The target is a TF-B3 domain-containing protein from Ficus carica.

Target sequence: MSLILSSKALTGNDLKERFTVPTMWLDENWPEIGYNCKIELKVVHQVTMDIDKCYKFVLSTRDGTYKKPVFECKGWQQFVKDNDLHVDDVVYFGKKEGQNHYTIMVERKYV

Starting nanobody, numbered sequentially along the chain: DVQLQESGGGSVQAGGSLTLSCTASGLVDSIDAMGWYRQAPGKERELIATIYRFGMTEYKDSVQGRFIITRDNTGDNTKSTVTLQMNRLKPEDTAVYYCNTYNGSSKSQTWGQGTRVTVSS

Backbone model:
Amino acid sequence: MSLILSSKALTGNDLKERFTVPTMWLDENWPEIGYNCKIELKVVHQVTMDIDKCYKFVLSTRDGTYKKPVFECKGWQQFVKDNDLHVDDVVYFGKKEGQNHYTIMVERKYV
Amino acid sequence: DVQLQESGGGSVQAGGSLTLSCTASGLVDSIDAMGWYRQAPGKERELIATIYRFGMTEYKDSVQGRFIITRDNTGDNTKSTVTLQMNRLKPEDTAVYYCNTYNGSSKSQTWGQGTRVTVSS
């Protein structure tokens, strides 16, 4: 089981192109990153008891005090499509101790 | 601003069953997950069962199939009560069990006081 680091209910904007990362997420449990930087994160999705799927999310910080970090389109949109995500579904990001990757889990508002 | 009230626990022989209960009150609308950790003597606290905002559940492998976490949907939006049904208990399940909540809005946790469970051979 992964410990929850962060969670967010998905918005329409999150599904269109880029995932907006709430600024409060970026604490000591996330990579240190400056402005105008991109960092590739290995993210493992545990779908069932069979095989985990691995994604590469590019965390991108932007210029300016009021621009929130994002996960760039390519990796994030692949995850959105593979999992048929909808508005108000909740994504949970976690991390297992001693691992160099994050975990993601999705909870659907409707089964 | 979440308060937890735990109940249940006690001593049973191996193969027996116990039920733990945890009621969250206060700002329960912001709770994204509730569940139990346990801590055996001389060991680190471990997460064993979680129920998420919409009712999805997750279990540690060592309790999968024996423990069942459920949420009571009474229609009272001011409280959220979850139960942990613990079946086919083993001496290895002896621990203090802590109810926990995760608040997604504040990225914070609330912990119960702990409930002792003792399983005898």
């Amino acid at each position: 089981m992964s410990l929850i680091l962060s969670s967010k209910a998905l918005t329409g904007n999150d599904l269109k192109e880029r995932f907006t990362v709430p600024t409060m997420w970026l604490d000591e449990n996330w990579p240190e990153i400056g402005y105008n930087c991109k960092i590739e994160l290995k993210v493992v999705h545990q779908v069932t008891m069979d095989i985990d799927k691995c994604y590469k999310f590019v965390l991108s910080t932007r210029d300016g005090t009021y621009k929130k970090p994002v996960f760039e389109c390519k990796g994030w949109q692949q995850f959105v499509k593979d999992n048929d995500l909808h508005v108000d579904d909740v994504v949970y990001f976690g991390k297992k101790e001693g691992q160099n990757h994050y975990t993601i889990m999705v909870e659907r508002k409707y089964v | 601003d979440v308060q937890l009230q735990e109940s249940g626990g006690g001593s049973v022989q191996a193969g027996g069953s116990l039920t733990l209960s945890c009621t969250a009150s206060g700002l329960v609308d912001s709770i994204d997950a509730m569940g139990w950790y346990r801590q055996a003597p001389g060991k680190e606290r471990e997460l064993i069962a979680t129920i998420y905002r919409f009712g999805m559940t997750e279990y540690k492998d060592s309790v999968q199939g024996r423990f069942i976490i459920t949420r009571d949907n009474t229609g009272d939006n001011t409280k959220s009560t979850v139960t942990l049904q613990m079946n086919r208990l083993k001496p290895e399940d002896t621990a203090v069990y802590y109810c926990n909540t995760y608040n997604g809005s504040s990225k914070s946790q609330t912990w119960g006081q702990g409930t002792r469970v003792t399983v005898s051979s």

All structures and binding outcomes described here are computational estimates, and none has been measured.

In trial 1, the Asp32→Leu and Phe54→Glu variant is set against the starting nanobody, and its predicted binding is far inferior. Originally, Asp32 in CDR1 hydrogen-bonds to target Ser7, while Phe54 in CDR2 lies against target Val90, Glu107, Arg108 and Lys109. The variant cannot be placed reliably on the target. Losing the polar bond or replacing the ring with a charge could each be responsible.

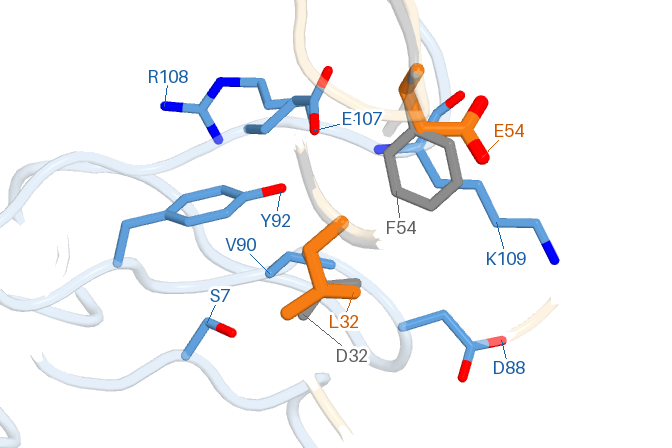
Asp32→Leu and Phe54→Glu are overlaid on the earlier pose, with old side chains gray, new ones orange and target residues, including Ser7, Val90 and Glu107, blue. These views use one predicted model apiece and draw its polar contacts as dashes; the text counts only contacts that most of the models share.

In trial 2, Tyr59→Asp with Tyr102→Trp is annotated as affinity-reducing in the prediction. Binder position 59 only grazes target Met1 with either side chain. In CDR3, Tyr102 rests on target Ile4 and hydrogen-bonds to the Leu5 backbone. Tryptophan touches both residues but lacks that bond, which may contribute to the decline.

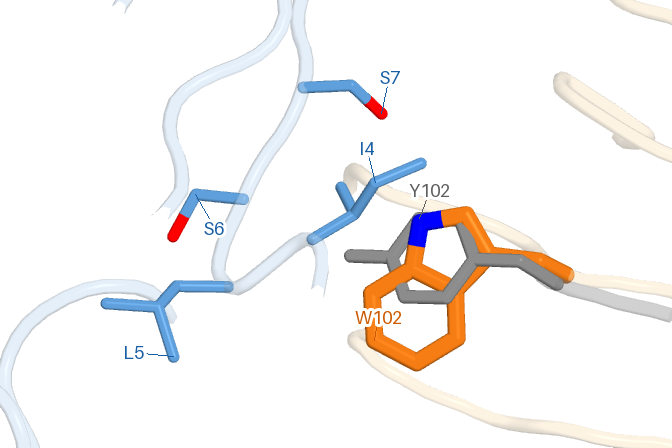
Tyr102→Trp is shown beside target Ile4, Leu5, Ser6 and Ser7.

With Phe54→Ile and Lys107→Ile in trial 3, the binder's modelled hold on the target loosens sharply. Lys107 in CDR3 normally contacts target Met24 and Trp25, bonds to the Trp25 backbone and forms a salt bridge with Asp27. Isoleucine can supply neither that charge nor the flat ring of binder Phe54, and no dependable complex emerges.

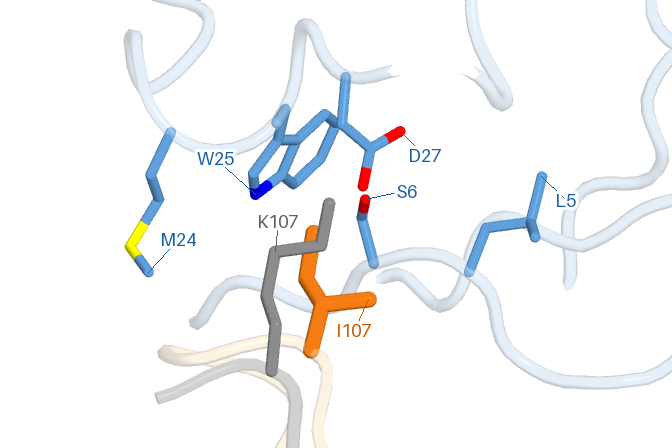
Lys107→Ile is overlaid on the earlier pose near target Met24, Trp25 and Asp27.

Trial 4 sets Ala33→Leu and Tyr102→Leu against the starting design, and predicted binding is superior. Ala33 in CDR1 hardly reaches target Ile4, whereas leucine meets both Ile4 and Tyr92, plausibly filling a hydrophobic gap. Binder Leu102 stays on target Ile4 but gives up the bond to Leu5. Nearby, binder Asp32 settles against target Ser7, and the backbone of binder Gly104 gains hydrogen bonds to target Ser7 and Trp25. Neither edit can be credited alone, and both are carried forward.

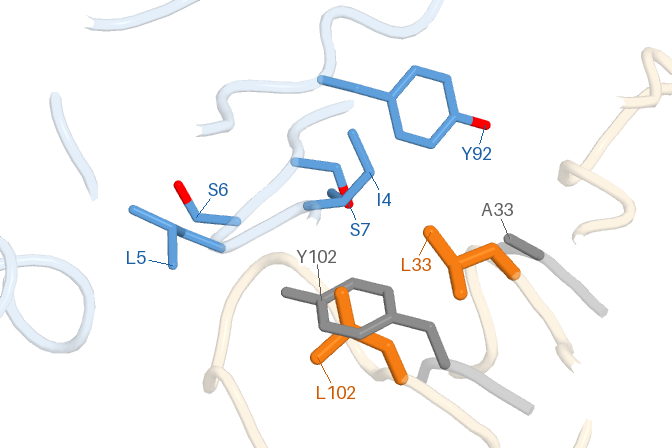
Ala33→Leu and Tyr102→Leu are shown with target Ile4, Leu5 and Tyr92.

In trial 5, the computed annotation for Tyr52→Arg with Gly104→Ser is strongly affinity-reducing. Tyr52 in CDR2 covers target Ile4, Tyr92 and Met105, a largely nonpolar patch that probably suits arginine poorly. Serine adds a side chain where the CDR3 backbone bonds to target Ser7 and Trp25. The variant has no trustworthy pose from which to separate these effects.

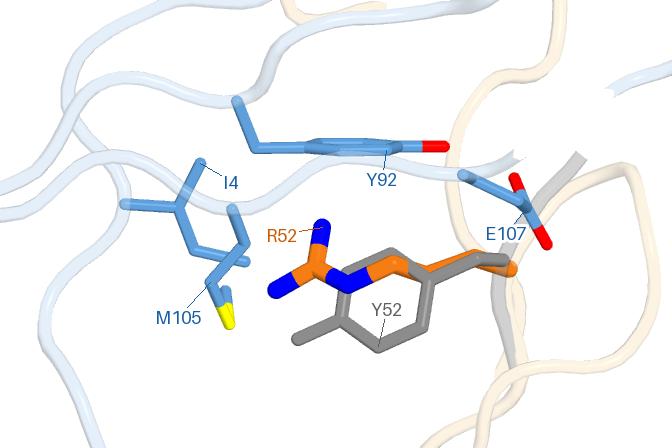
Tyr52→Arg is shown with target Ile4, Tyr92 and Met105.

With Phe54→Met and Gly104→Arg in trial 6, the predicted hold loosens greatly, and the binding geometry becomes uncertain. Methionine is hydrophobic but lacks the rigid face that phenylalanine presents to target Val90 and its neighbours. Arginine may also crowd the close approach of CDR3 to target Ser7.

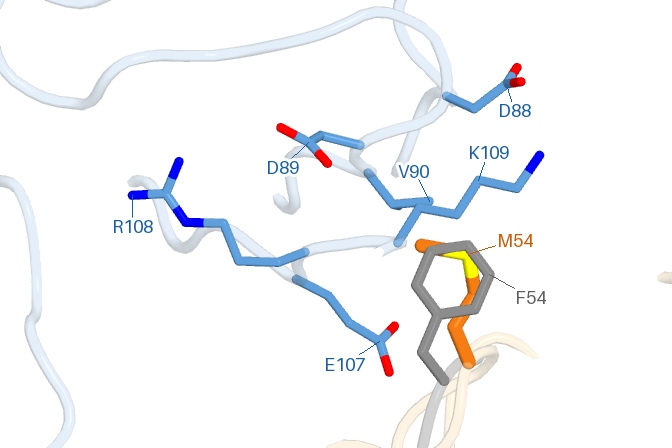
Phe54→Met is shown among target Val90, Glu107, Arg108 and Lys109.

In trial 7, the Phe54→Gln and Leu102→Glu variant is set against the best design so far, and its computed binding is far inferior. Both edits put polar groups where nonpolar ones meet the target, at Val90 and Ile4 respectively. The cost of burying them may explain why no convincing pose is found.

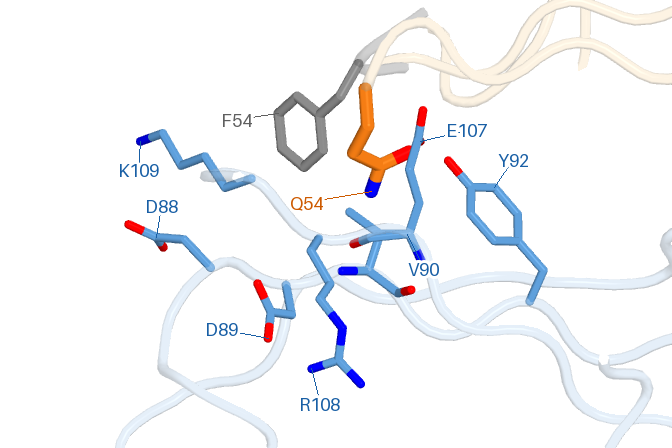
Phe54→Gln is overlaid on the earlier pose near target Val90, Tyr92 and Glu107.

In trial 8, Arg53→Lys with Phe54→Asn is predicted to be strongly affinity-reducing, and the binder's placement is unresolved. Arg53 in CDR2 bonds to target Tyr92 and Glu107 through its backbone, which lysine could also do. Suspicion therefore falls more on the small, polar asparagine, which is unlikely to cover the surface beneath binder Phe54.

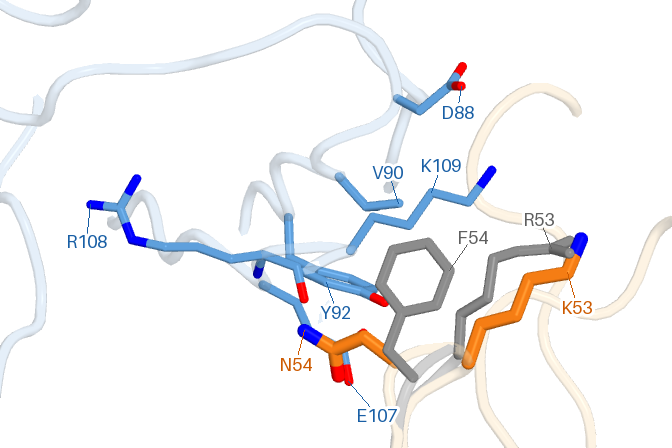
Arg53→Lys and Phe54→Asn are overlaid on the earlier pose near target Val90, Tyr92 and Glu107.

With Glu58→Tyr and Gly104→Asn in trial 9, the expected hold weakens severely. Glu58 in CDR2 lies against target Met1, and Gly104 pairs with the backbone of target Ser7. Both replacements add bulk that could disturb these contacts, but the modelled complex is too uncertain to show how.

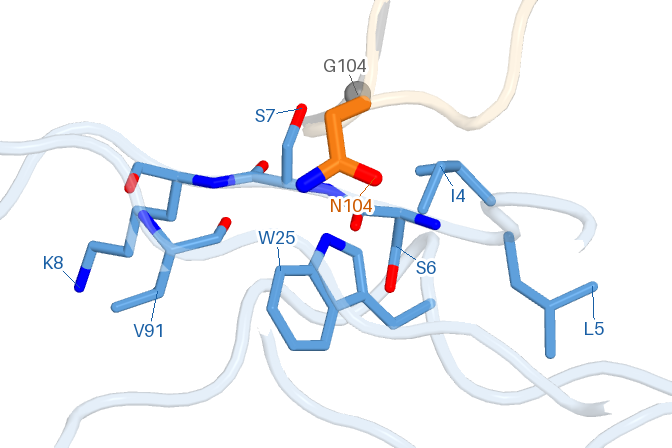
Gly104→Asn is overlaid on the earlier pose near target Ser6, Ser7 and Trp25.

Trial 10 compares Glu58→Tyr and Gly104→Ser with the best design so far, and predicted binding is far inferior. Even the smaller serine yields no reliable pose. This fits a need for glycine where CDR3 meets target Ser7, although the tyrosine shared with the previous trial could also be at fault.

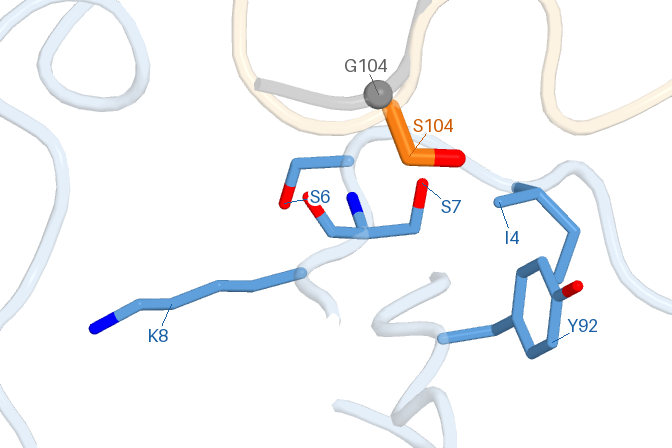
Gly104→Ser is overlaid on the earlier pose near target Ser6, Ser7 and Lys8.

In trial 11, the computed annotation for Arg53→Lys with Glu58→Asp is roughly affinity-neutral. Both edits preserve charge. Lys53 keeps the backbone bonds to target Tyr92 and Glu107, and Asp58 still meets target Met1, although binder Asp32 sits less snugly on target Ser7. The tolerance of lysine points to Phe54→Asn as the main problem in trial 8. The best design so far is unchanged.

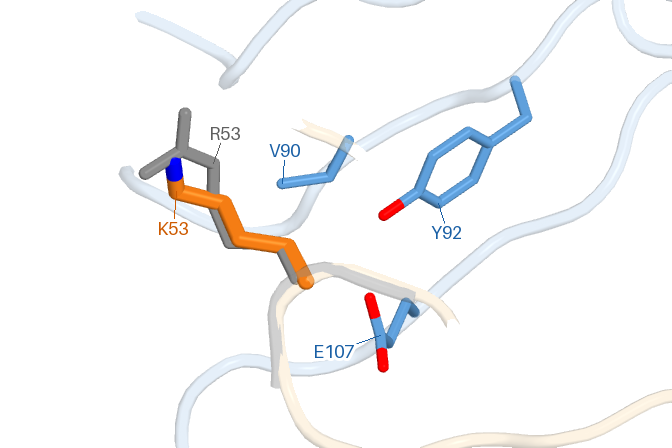
Arg53→Lys is shown with target Val90, Tyr92 and Glu107.

With Phe54→Tyr and Ser105→Ile in trial 12, the predicted hold tightens. Tyrosine keeps the contacts of the phenylalanine ring and also reaches target Asp88, where its hydroxyl bonds to the backbone. In CDR3, Ile105 retains serine's backbone pairing with target Ser7, adds packing against Lys8 and Pro22, and gains a backbone bond to Trp25. Binder Glu58 also comes to rest on target Ser2. Each edit appears to extend an existing contact surface, and both are carried forward.

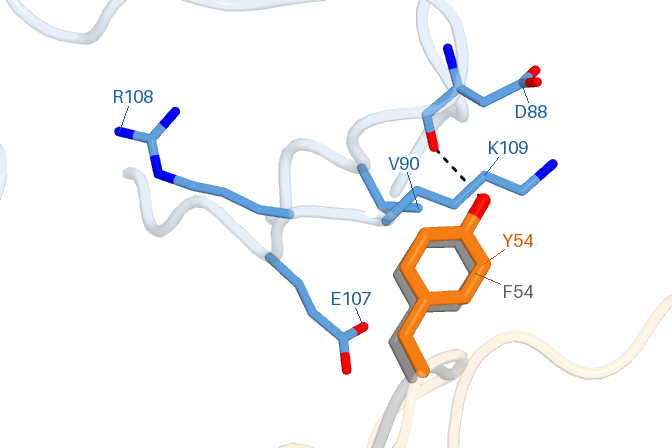
Phe54→Tyr is shown with target Asp88, Val90, Glu107, Arg108 and Lys109.

In trial 13, the Tyr52→Arg and Tyr59→Ser variant is set against this updated design, and its modelled binding is far inferior. Arg52 still meets target Tyr92 and Met105 but leaves Ile4. Binder Leu33 and Tyr54 lose their packing with target Tyr92 and Asp88 respectively, and binder Glu58 loses its bond to the target Ser2 backbone. Since binder position 59 remains marginal, the loss of the Tyr52 ring is the likelier cause.

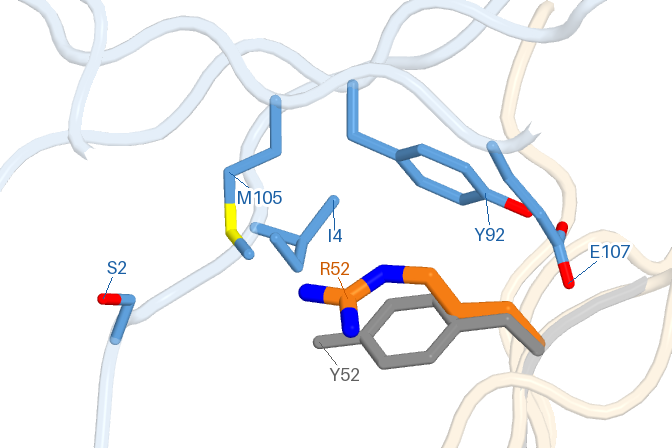
Tyr52→Arg is shown with target Ser2, Ile4, Tyr92 and Met105.

In trial 14, Tyr54→Phe with Lys107→Gln is annotated as affinity-reducing in the prediction. Phenylalanine gives up the contacts with target Asp88. Glutamine finds hydrogen bonds to target Ser7 and Trp25 but cannot form the Asp27 salt bridge, and binder Glu58 disengages from target Ser2. New contacts, including binder Tyr37 with target Leu3 and binder Leu102 with target Ser6, apparently do not compensate.

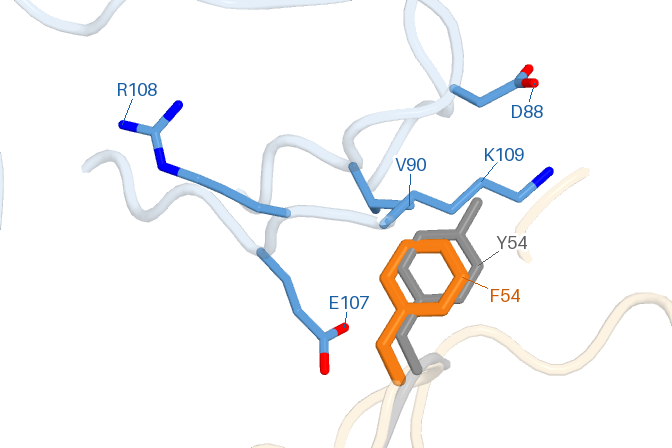
Tyr54→Phe is shown with target Asp88, Val90 and Glu107.

With Asp32→Thr and Lys107→Met in trial 15, the computed hold loosens greatly. Threonine reproduces aspartate's contacts with target Ser7 and Tyr92. Methionine still lies along target Ser6 and Trp25 but loses the Trp25 backbone bond and the Asp27 salt bridge, suggesting that lysine's charged tip matters. Binder Leu33 also leaves target Tyr92, and binder Glu58 loses its bonds to target Ser2.

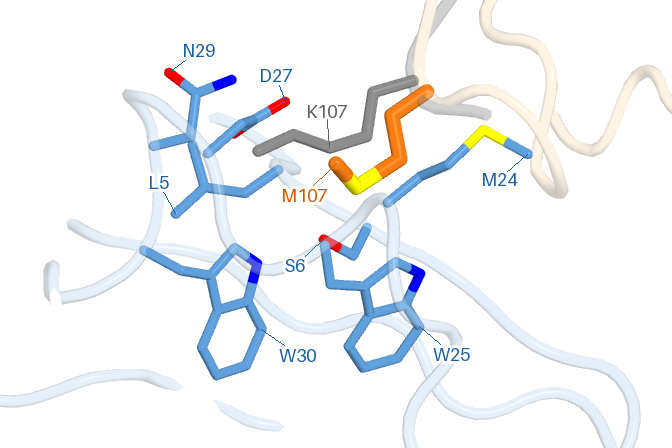
Lys107→Met is shown with target Ser6, Trp25 and Asp27.

Trial 16 sets Asp32→Gln and Glu58→Trp against the best design so far, and expected binding is far inferior. The original acidic side chains hydrogen-bond to target Ser7 and Ser2 respectively. Longer glutamine and bulky tryptophan may not fit these polar sites, although no credible pose is available to confirm this.

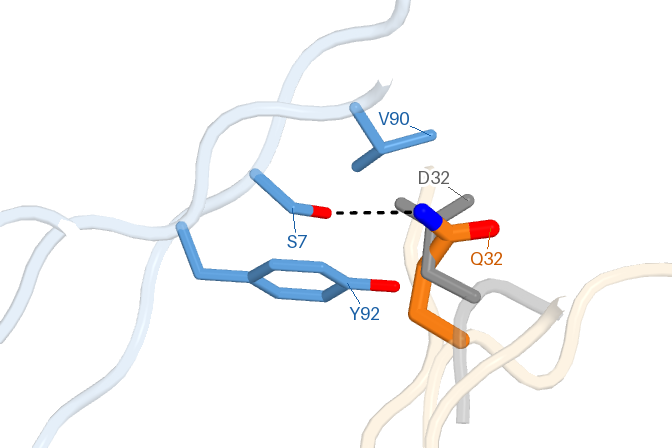
Asp32→Gln is shown with target Ser7, Val90 and Tyr92.

In trial 17, the predicted annotation for Tyr52→His with Tyr54→Ile is strongly affinity-reducing, and the complex is poorly defined. Histidine offers less nonpolar surface to target Ile4, Tyr92 and Met105, while isoleucine lacks both the ring and the hydroxyl that reaches target Asp88. Together the edits probably undermine the packing of CDR2.

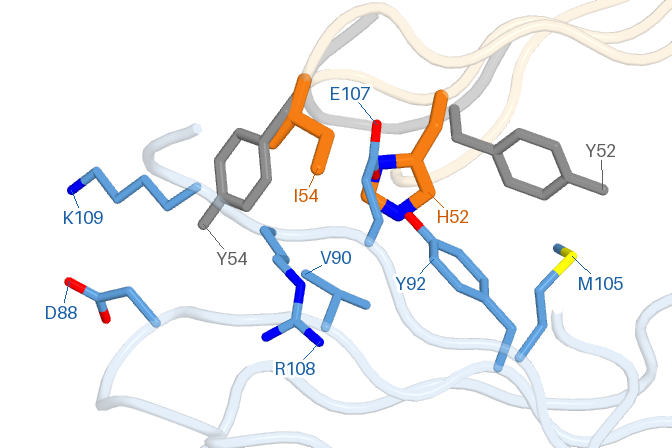
Tyr52→His and Tyr54→Ile are overlaid on the earlier pose near target Asp88, Val90, Tyr92 and Met105.

With Leu33→Tyr and Ile105→Gln in trial 18, the modelled hold loosens sharply. Tyr33 keeps contact with target Ile4 but not Tyr92, and binder Tyr52 loses its own contact with Ile4, perhaps through crowding. Gln105 only brushes target Ser7, Pro22 and Met24, without isoleucine's packing or backbone bonds. Binder Tyr54 and Glu58 also lose some contact, so the disruption extends beyond the edited sites.

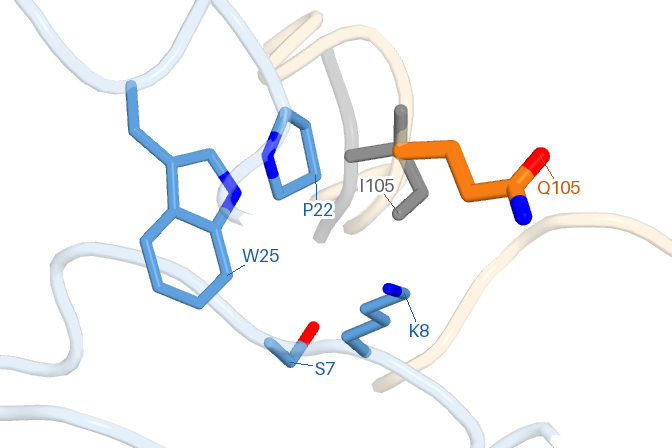
Ile105→Gln is shown with target Ser7, Lys8, Pro22 and Trp25.

In trial 19, the Asp32→Trp and Tyr54→Lys variant is compared with the best design so far, and its predicted binding is far inferior. Tryptophan is probably too large for the site beside target Ser7. Lysine might seem suited to target Asp88 and Glu107, but it removes the ring and brings positive charge near target Arg108 and Lys109. No reliable arrangement is found.

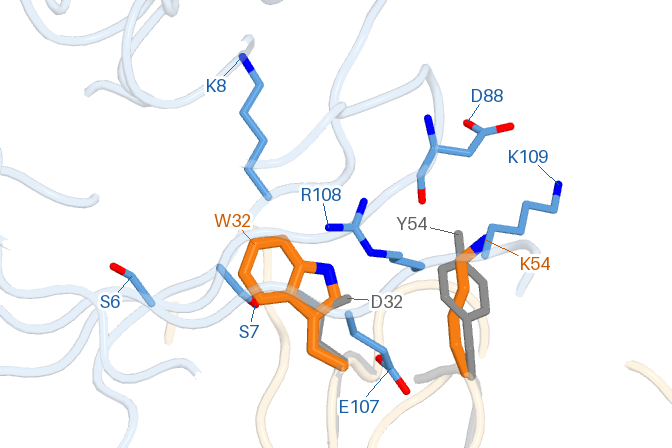
Asp32→Trp and Tyr54→Lys are overlaid on the earlier pose near target Ser7, Asp88, Glu107 and Lys109.

The best design overall comes from trial 12 and carries Ala33→Leu, Phe54→Tyr, Tyr102→Leu and Ser105→Ile. Its interface is modelled with confidence, and it is predicted to bind far better than the starting nanobody.

Final sequence: DVQLQESGGGSVQAGGSLTLSCTASGLVDSIDLMGWYRQAPGKERELIATIYRYGMTEYKDSVQGRFIITRDNTGDNTKSTVTLQMNRLKPEDTAVYYCNTLNGISKSQTWGQGTRVTVSS

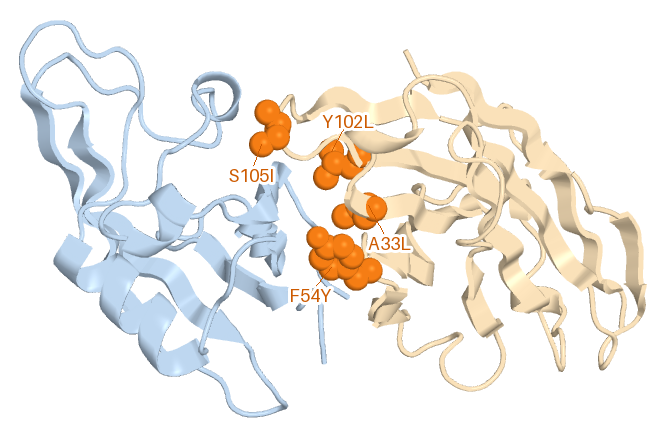
The whole final complex is shown with the target pale blue, the binder pale orange and the side chains that differ from the start as orange spheres.

The predictions favor a binder that covers the target's Ile4, Val90, Tyr92 and Met105 with aromatic and aliphatic side chains. Tyrosine suits binder positions 52 and 54, the latter also bonding to target Asp88. Leucines at 33 and 102 flank target Ile4, and isoleucine at 105 extends the interface to target Lys8 and Pro22. Around these contacts, they favor lysine at 107 opposite target Asp27, a short hydrogen-bonding residue at 32 and an acidic one at 58. Backbone bonds tie CDR2 to target Glu107 and CDR3 to target Ser7, with lysine tolerated at binder position 53 and glycine apparently preferred at 104.

The predictions disfavor nonaromatic residues at binder position 54, arginine or histidine at 52, any side chain at 104, loss of charge at 107, glutamate at 102, glutamine at 105, and large rings at 32, 33 or 58. Because every trial pairs its edits, these preferences for individual positions remain inferences.